A nanobody against an archaeal translation elongation factor-like protein

The starting nanobody lies across several strands and adjoining loops of a translation elongation factor-like protein from unclassified Candidatus Altiarchaeales, using all three CDRs and part of its framework.

Target sequence: MVEKQKVGEVFTYFAKPCVAGIKVTDGFLEIGDKILIRGHTTNFEQFIESMQIEHKPIQRAEAGQSIGVKVRERVRPHDVVYKIQANG

Starting nanobody: EVQLVESGGGLVQPGGSLTLSCAASGFTISPVLMAWYRQAPGKKRELVAGVTIGGKTMYMDSVKGRFTISRDNAKNSVYLQMNSLRAEDTAVYYCAAKNLEGGPWGDVYWGQGTLVTVSS

Predicted starting complex, target first:
């Protein structure tokens, strides 16, 4: 029913714009994906509504890329990012 | 000048329906993620629904199955069909254009909002 796949890890957080730096380690991420960010103090889900590489907006990020993603809650380095699949 | 103008809000009884419209000017919505947000008194503004440039839709759990977002790029407009309305849906609804220049660091364009009140 609901599956999750680790796709990356948070490496930094910019509090004022509420942007997480995420290293994509496996698979890919797209605008519109639902993600779970989980760590010692972090546990929330959201849709990806905005992301970028090198100050340019992107629609899709591949493994090996480091991206900025707008997040609705504070995240911390080493928090794990999962993609949630509704029909998986 | 960039503008997003919402319309269609009003007073409706529980179980009723409303269609919200958002007309964009000063930019073309086709390459942009469009979304509806809402803000109830004393609460933070929250995502209700979004639609990507490829047509993929996103819905918050509490509205899934009741609300439908759509975009009409030819009319430069976005719509939110709201069915089976509940008192908890009472809020000011905002149209938003996201993932523009600068991505997460860039500006988000917001409309002025349209009030939806669900009450007996």
């Amino acid at each position: 029913m609901v599956e999750k796949q680790k796709v990356g890890e948070v490496f930094t957080y910019f509090a004022k714009p509420c942007v997480a730096g995420i290293k994509v380690t496996d698979g890919f991420l797209e605008i519109g994906d639902k993600i779970l960010i989980r760590g010692h103090t972090t546990n929330f889900e959201q849709f990806i509504e905005s992301m970028q590489i090198e100050h340019k907006p992107i629609q899709r990020a591949e493994a090996g890329q480091s991206i900025g993603v707008k997040v609705r809650e504070r995240v911390r380095p080493h928090d794990v990012v999962y993609k949630i699949q509704a029909n998986g | 000048e960039v503008q997003l103008v919402e319309s269609g809000g009003g007073l409706v009884q529980p179980g009723g329906s409303l269609t919200l419209s958002c007309a964009a000017s000063g930019f073309t919505i086709s390459p942009v993620l469009m979304a509806w947000y809402r803000q109830a008194p004393g609460k933070k503004r929250e995502l209700v629904a979004g639609v990507t440039i490829g047509g993929k839709t996103m819905y918050m759990d509490s509205v899934k199955g009741r609300f439908t977002i759509s975009r009409d790029n030819a009319k430069n407009s976005v719509y939110l069909q709201m069915n089976s309305l509940r008192a908890e849906d009472t809020a000011v609804y905002y149209c938003a254009a996201k993932n523009l220049e600068g991505g997460p660091w860039g500006d988000v364009y917001w409309g002025q909002g349209t009030l939806v009140t669900v009450s007996s």

Numbering is sequential along each chain, without an antibody scheme. In CDR3, Pro104 and Trp105 cover the target around Val19 and Gln52, while Lys98 forms a salt bridge with target Glu49. Binder Leu33, Tyr37 and Leu47 also gather around that glutamate. In CDR2, Thr52 rests on target Ile31, and Met58 on Gly32 and Phe47. Further salt bridges join binder Lys56 and Asp61 to target Asp33 and Lys34, respectively.

All structures and outcomes here come from computational prediction of the interface, without experimental measurement. Edits are always in the binder, and each mutant is compared with the parent sequence, the best design up to that point.

1. With p.Lys98Arg, p.Asn99Thr and p.Trp105Phe, the nanobody is predicted to bind better. Arg98 trades the salt bridge for packing on target Ser50, and Thr99 gives up the asparagine's hydrogen bonds. The pose shifts, and Phe105 leaves the tryptophan's contacts with target Phe14 and Pro17 to sit against Val19, Ser50, Met51, Gln52, Gly68, Val69 and Lys70, a patch largely held by binder Pro104 before. Burying a ring there may outweigh the polar losses, though no edit is isolated. All three are carried forward.

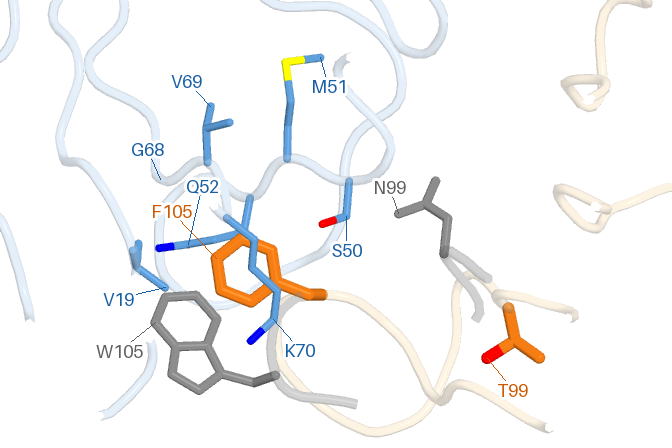
Edits p.Trp105Phe and p.Asn99Thr near target Val19 and Met51, with the old binder laid onto the new pose, old side chains gray, new ones orange and target residues blue. These views use one predicted model apiece and draw its polar contacts as dashes; some don't hold up in repeat predictions, and the text doesn't count them.

2. The pair p.Arg98Trp and p.Phe105Tyr gives a poorer predicted binder. Trp98 touches target Glu49 as well as Ser50, but Tyr105 packs only against Val19 and Gln52, with a backbone hydrogen bond to Ser50. The ring's looser seating is a plausible cost.

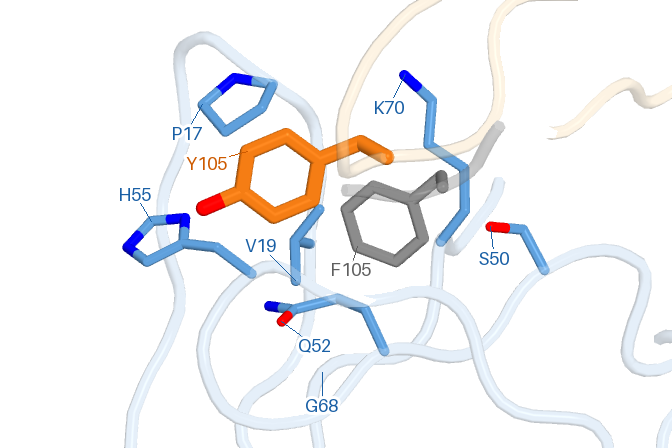
Edit p.Phe105Tyr beside target Val19, Ser50 and Gln52.

3. Combining p.Lys56Asn and p.Met58Phe is expected to reduce affinity. Phe58 keeps the methionine's contacts with target Gly32 and Phe47, but the short, neutral Asn56 loses both Gly32 and the salt bridge to Asp33. Added packing elsewhere, including binder Ile53 on target Gln59, apparently cannot compensate.

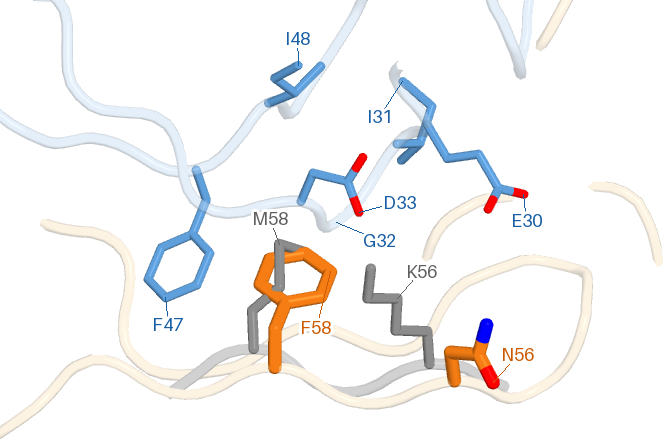
Edits p.Met58Phe and p.Lys56Asn near target Gly32, Asp33 and Phe47.

4. Together, p.Met58Trp, p.Arg98His and p.Pro104Glu are predicted to destabilize the complex greatly. The original residues touch target Phe47, Ser50 and His55, respectively, so several parts of the interface change at once. The mutant cannot be placed reliably, leaving the cause open.

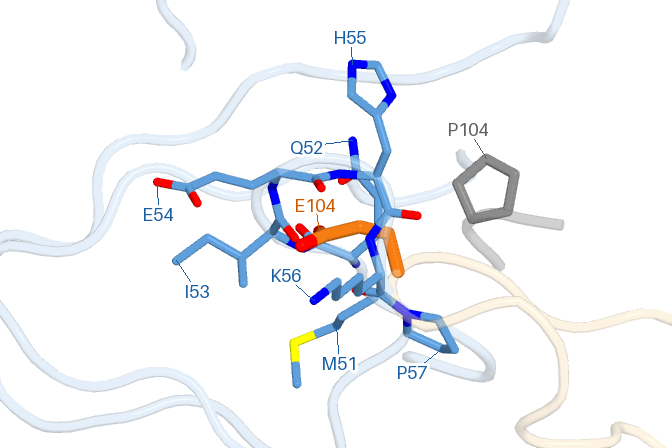
Edit p.Pro104Glu overlaid on the parent pose near target Gln52 and His55.

5. The mutant carrying p.Pro104Tyr and p.Phe105Trp is predicted to bind far worse. No dependable pose emerges. Removing the proline beside target Gln52 and His55 could loosen the loop just as it must accommodate two larger rings.

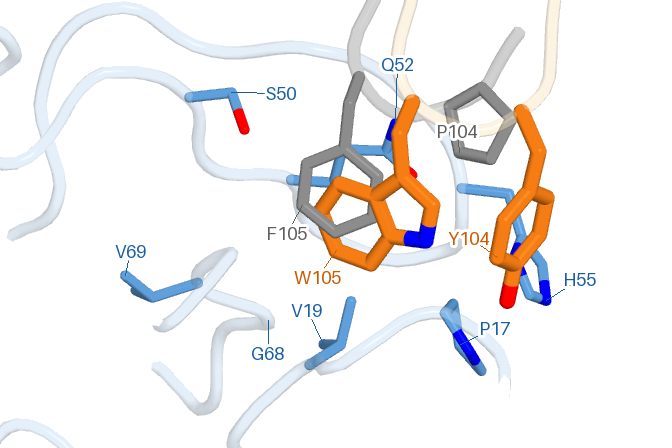
Edits p.Phe105Trp and p.Pro104Tyr with target Val19, Gln52 and His55.

6. After p.Phe105Leu and p.Gly106Leu, predicted binding is sharply reduced. The new contacts are uncertain, but leucine lacks the flat face that Phe105 offers the target's Val19 patch. Replacing the glycine near target Pro57 may also crowd the loop.

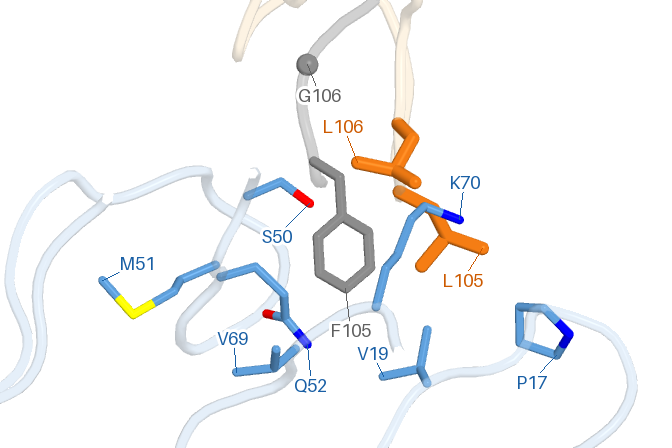
Edits p.Phe105Leu and p.Gly106Leu on the parent pose, by target Val19 and Met51.

7. Introducing p.Leu33Asn, p.Pro104Asn and p.Gly106Tyr makes a much poorer predicted binder. Polar amides replace nonpolar side chains that lie against target Glu49 and His55, and a glycine becomes bulky. Without a trustworthy pose, these effects cannot be separated.

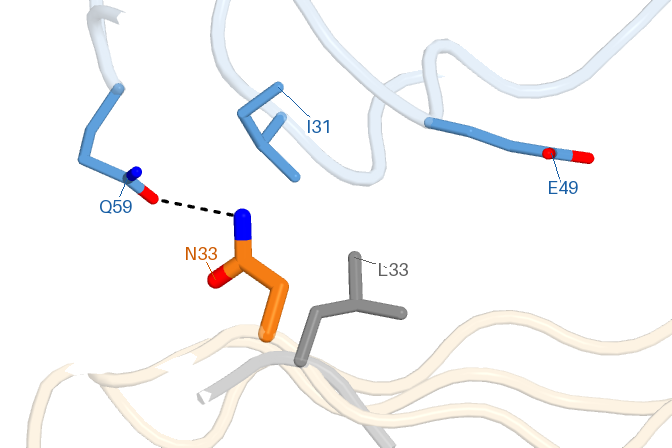
Edit p.Leu33Asn among target Ile31, Glu49 and Gln59.

8. The edits p.Tyr59Val, p.Arg98Thr and p.Phe105Tyr are expected to reduce affinity severely. Tyr59 only grazes target Phe47 in the parent, so the CDR3 changes around target Ser50 may matter more, although the mutant's placement is unresolved.

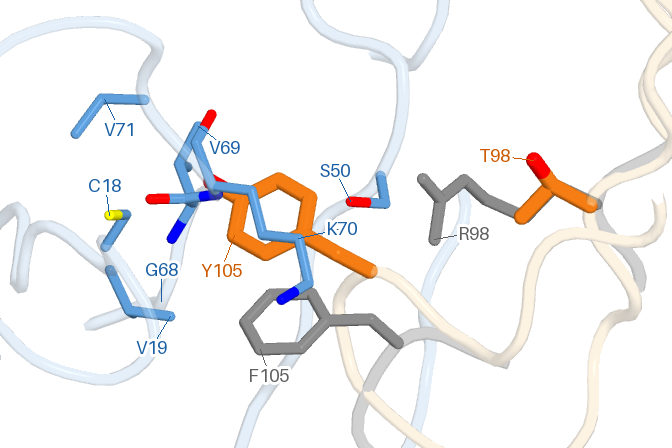
Edits p.Phe105Tyr and p.Arg98Thr superposed on the parent pose near target Val19, Ser50 and Lys70.

9. With p.Lys56Tyr, p.Tyr59Val and p.Arg98Asn, predicted binding is greatly reduced. Two positive charges disappear from a surface facing target Asp33 and Glu49. That could weaken attraction, but there is no credible pose to check it against.

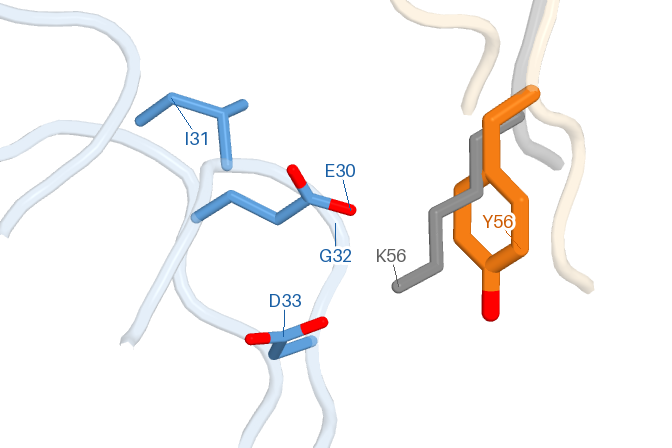
Edit p.Lys56Tyr on the parent pose beside target Glu30, Gly32 and Asp33.

10. The combination p.Met58Val, p.Gly103Tyr and p.Phe105Leu is predicted to bind much worse. Its docking is uncertain. Smaller side chains may cover target Phe47 and the Val19 patch less fully, while Tyr103 adds bulk where glycine brushes target Pro57.

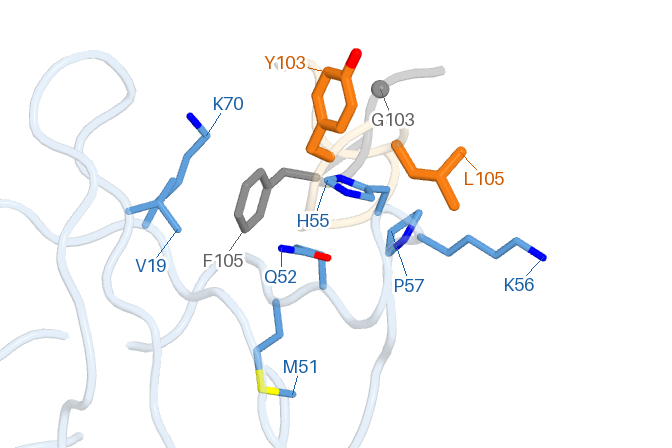
Edits p.Phe105Leu and p.Gly103Tyr laid onto the parent pose near target Val19, His55 and Pro57.

11. Pairing p.Met58Tyr with p.Gly106Asn is predicted to destabilize the complex strongly. A rigid ring may fit target Gly32 and Phe47 less readily than methionine, or CDR3 may need glycine's backbone freedom. The modelled complex is too uncertain to decide.

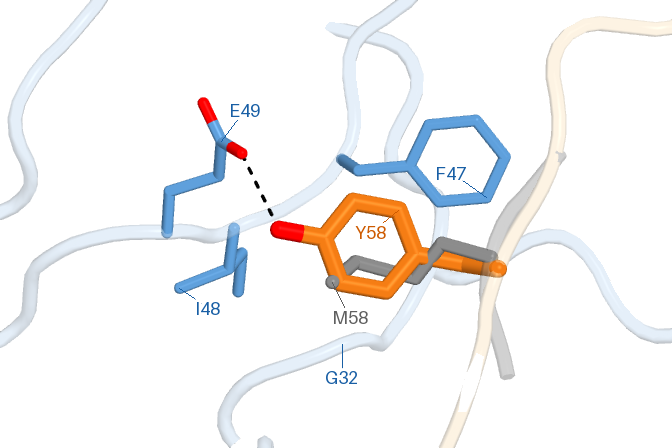
Edit p.Met58Tyr with target Gly32 and Phe47.

12. The set p.Ile29Gly, p.Phe105Trp and p.Asp107Arg is expected to enhance affinity greatly. Trp105 covers the same patch as phenylalanine, and positions 29 and 107 make no persistent contact before or after. In CDR1, however, Val32 now meets target Ile31 and Gln59, and Leu33 reaches Ile31, while binder Leu47 and Leu100 lose target Glu49 and Gln59, respectively. Glycine may let CDR1 settle against the hydrophobic Ile31. This mutant becomes the parent sequence.

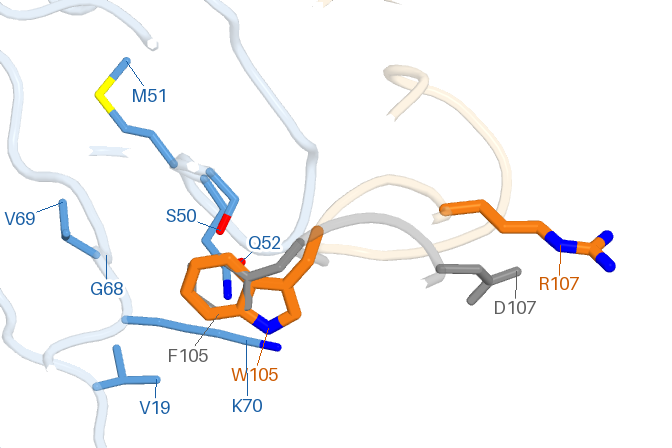
Edits p.Phe105Trp and p.Asp107Arg with target Val19, Gln52 and Lys70.

13. With p.Thr52Gln, p.Ile53Tyr and p.Pro104Ser, the nanobody is a far poorer predicted binder. Larger CDR2 residues might crowd target Ile31 and Gln59, and serine might relax the loop at target His55. No reliable pose is available to support either idea.

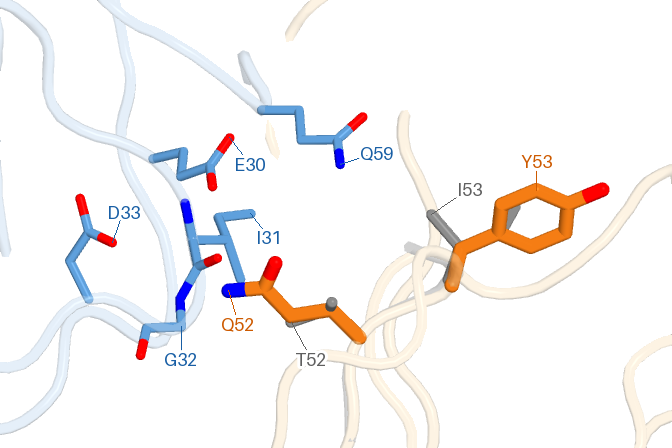
Edits p.Thr52Gln and p.Ile53Tyr on the parent pose, near target Ile31 and Gln59.

14. Following p.Thr52Ile, p.Trp105Leu and p.Gly106Leu, predicted binding is drastically reduced. The binding mode is undefined, as with the same leucine pair in mutant 6. Losing both the ring on the target's Val19 patch and the adjacent glycine may suffice, whatever Ile52 does.

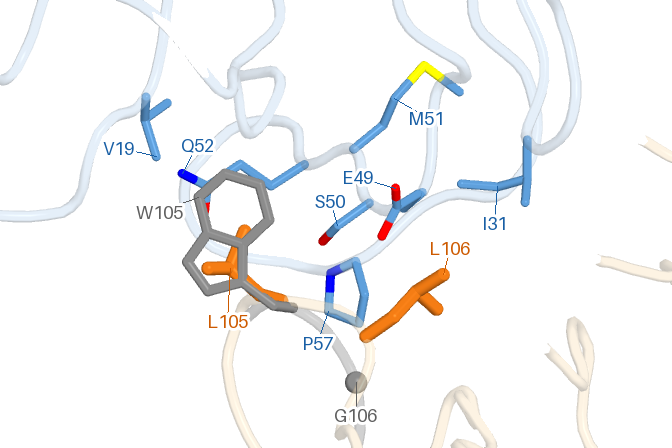
Edits p.Trp105Leu and p.Gly106Leu beside target Val19, Met51 and Pro57.

15. The reversions p.Trp105Phe and p.Arg107Asp give a better predicted binder. The ring touches the same target residues and position 107 still has no lasting partner, so contacts do not explain the gain. Both edits are kept. This parent sequence differs from mutant 1 only by p.Ile29Gly, which isolates that edit as the source of the large predicted advantage between them.

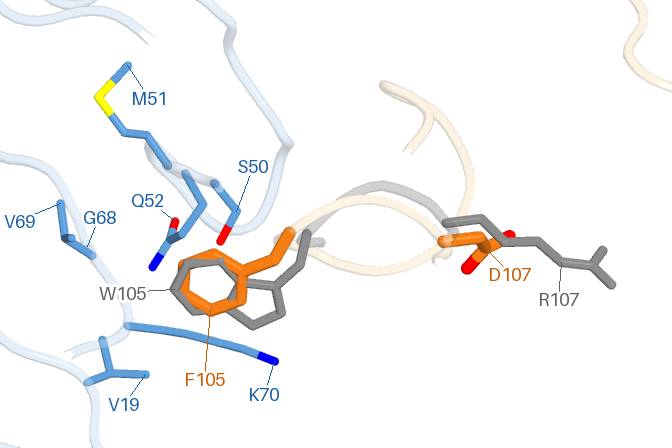
Edits p.Trp105Phe and p.Arg107Asp with target Val19, Met51 and Val69.

16. With p.Tyr59Phe, p.Pro104Trp and p.Phe105Tyr, predicted binding is essentially unchanged. Phe59 still skims target Phe47, Trp104 retains target His55, and Tyr105 keeps the whole patch except Val69. Proline is thus replaceable in this setting, but the parent sequence stays.

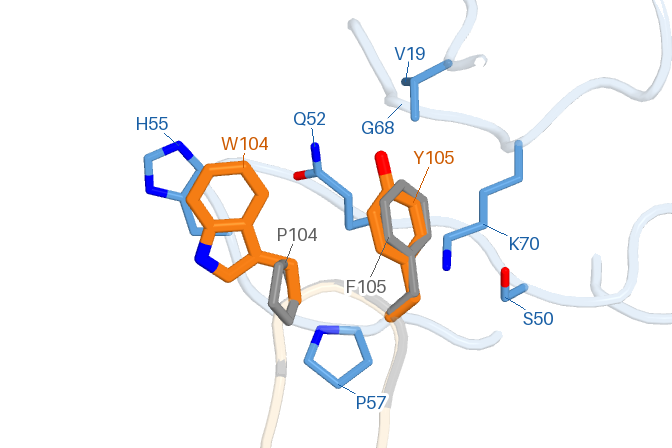
Edits p.Phe105Tyr and p.Pro104Trp near target Val19, Gln52 and His55.

The best design overall is mutant 15, which carries p.Ile29Gly, p.Lys98Arg, p.Asn99Thr and p.Trp105Phe and is predicted to bind far better than the start.

Final nanobody: EVQLVESGGGLVQPGGSLTLSCAASGFTGSPVLMAWYRQAPGKKRELVAGVTIGGKTMYMDSVKGRFTISRDNAKNSVYLQMNSLRAEDTAVYYCAARTLEGGPFGDVYWGQGTLVTVSS

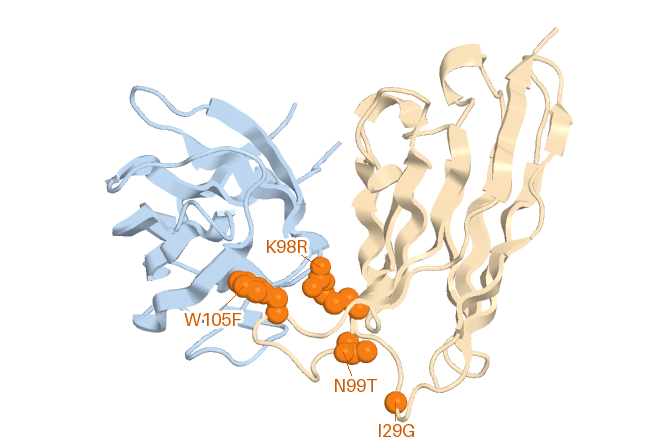
The whole final complex, with the target pale blue, the binder pale orange and side chains that differ from the start as orange spheres.

The predictions favor an aromatic ring at binder position 105, seated against target Val19, Ser50 to Gln52 and Gly68 to Lys70. Phenylalanine serves in the best design, while tryptophan and tyrosine fit in some settings. Nearby, binder Arg98 lies on target Ser50 and hydrogen-bonds to the Glu49 backbone, and binder Leu100 covers target Pro57 and Ile58. Glycine is favored at position 29, probably because it helps binder Val32 and Leu33 join Thr52 around target Ile31.

The rest of this confidently modelled interface combines nonpolar packing with matched polar groups. Binder Met58 and Leu47 meet target Phe47, and binder Tyr37 hydrogen-bonds to target Glu49. The binder's positive Lys56 pairs with target Glu30 and Asp33, and its negative Asp61 with target Lys34.

The predictions argue against leucine at 105, replacing Gly103 or Gly106, removing the charges at 56 and 98, and exchanging Thr52 or Met58. Each of those changes appears only alongside others, so the cautions are firmest for the combinations tried.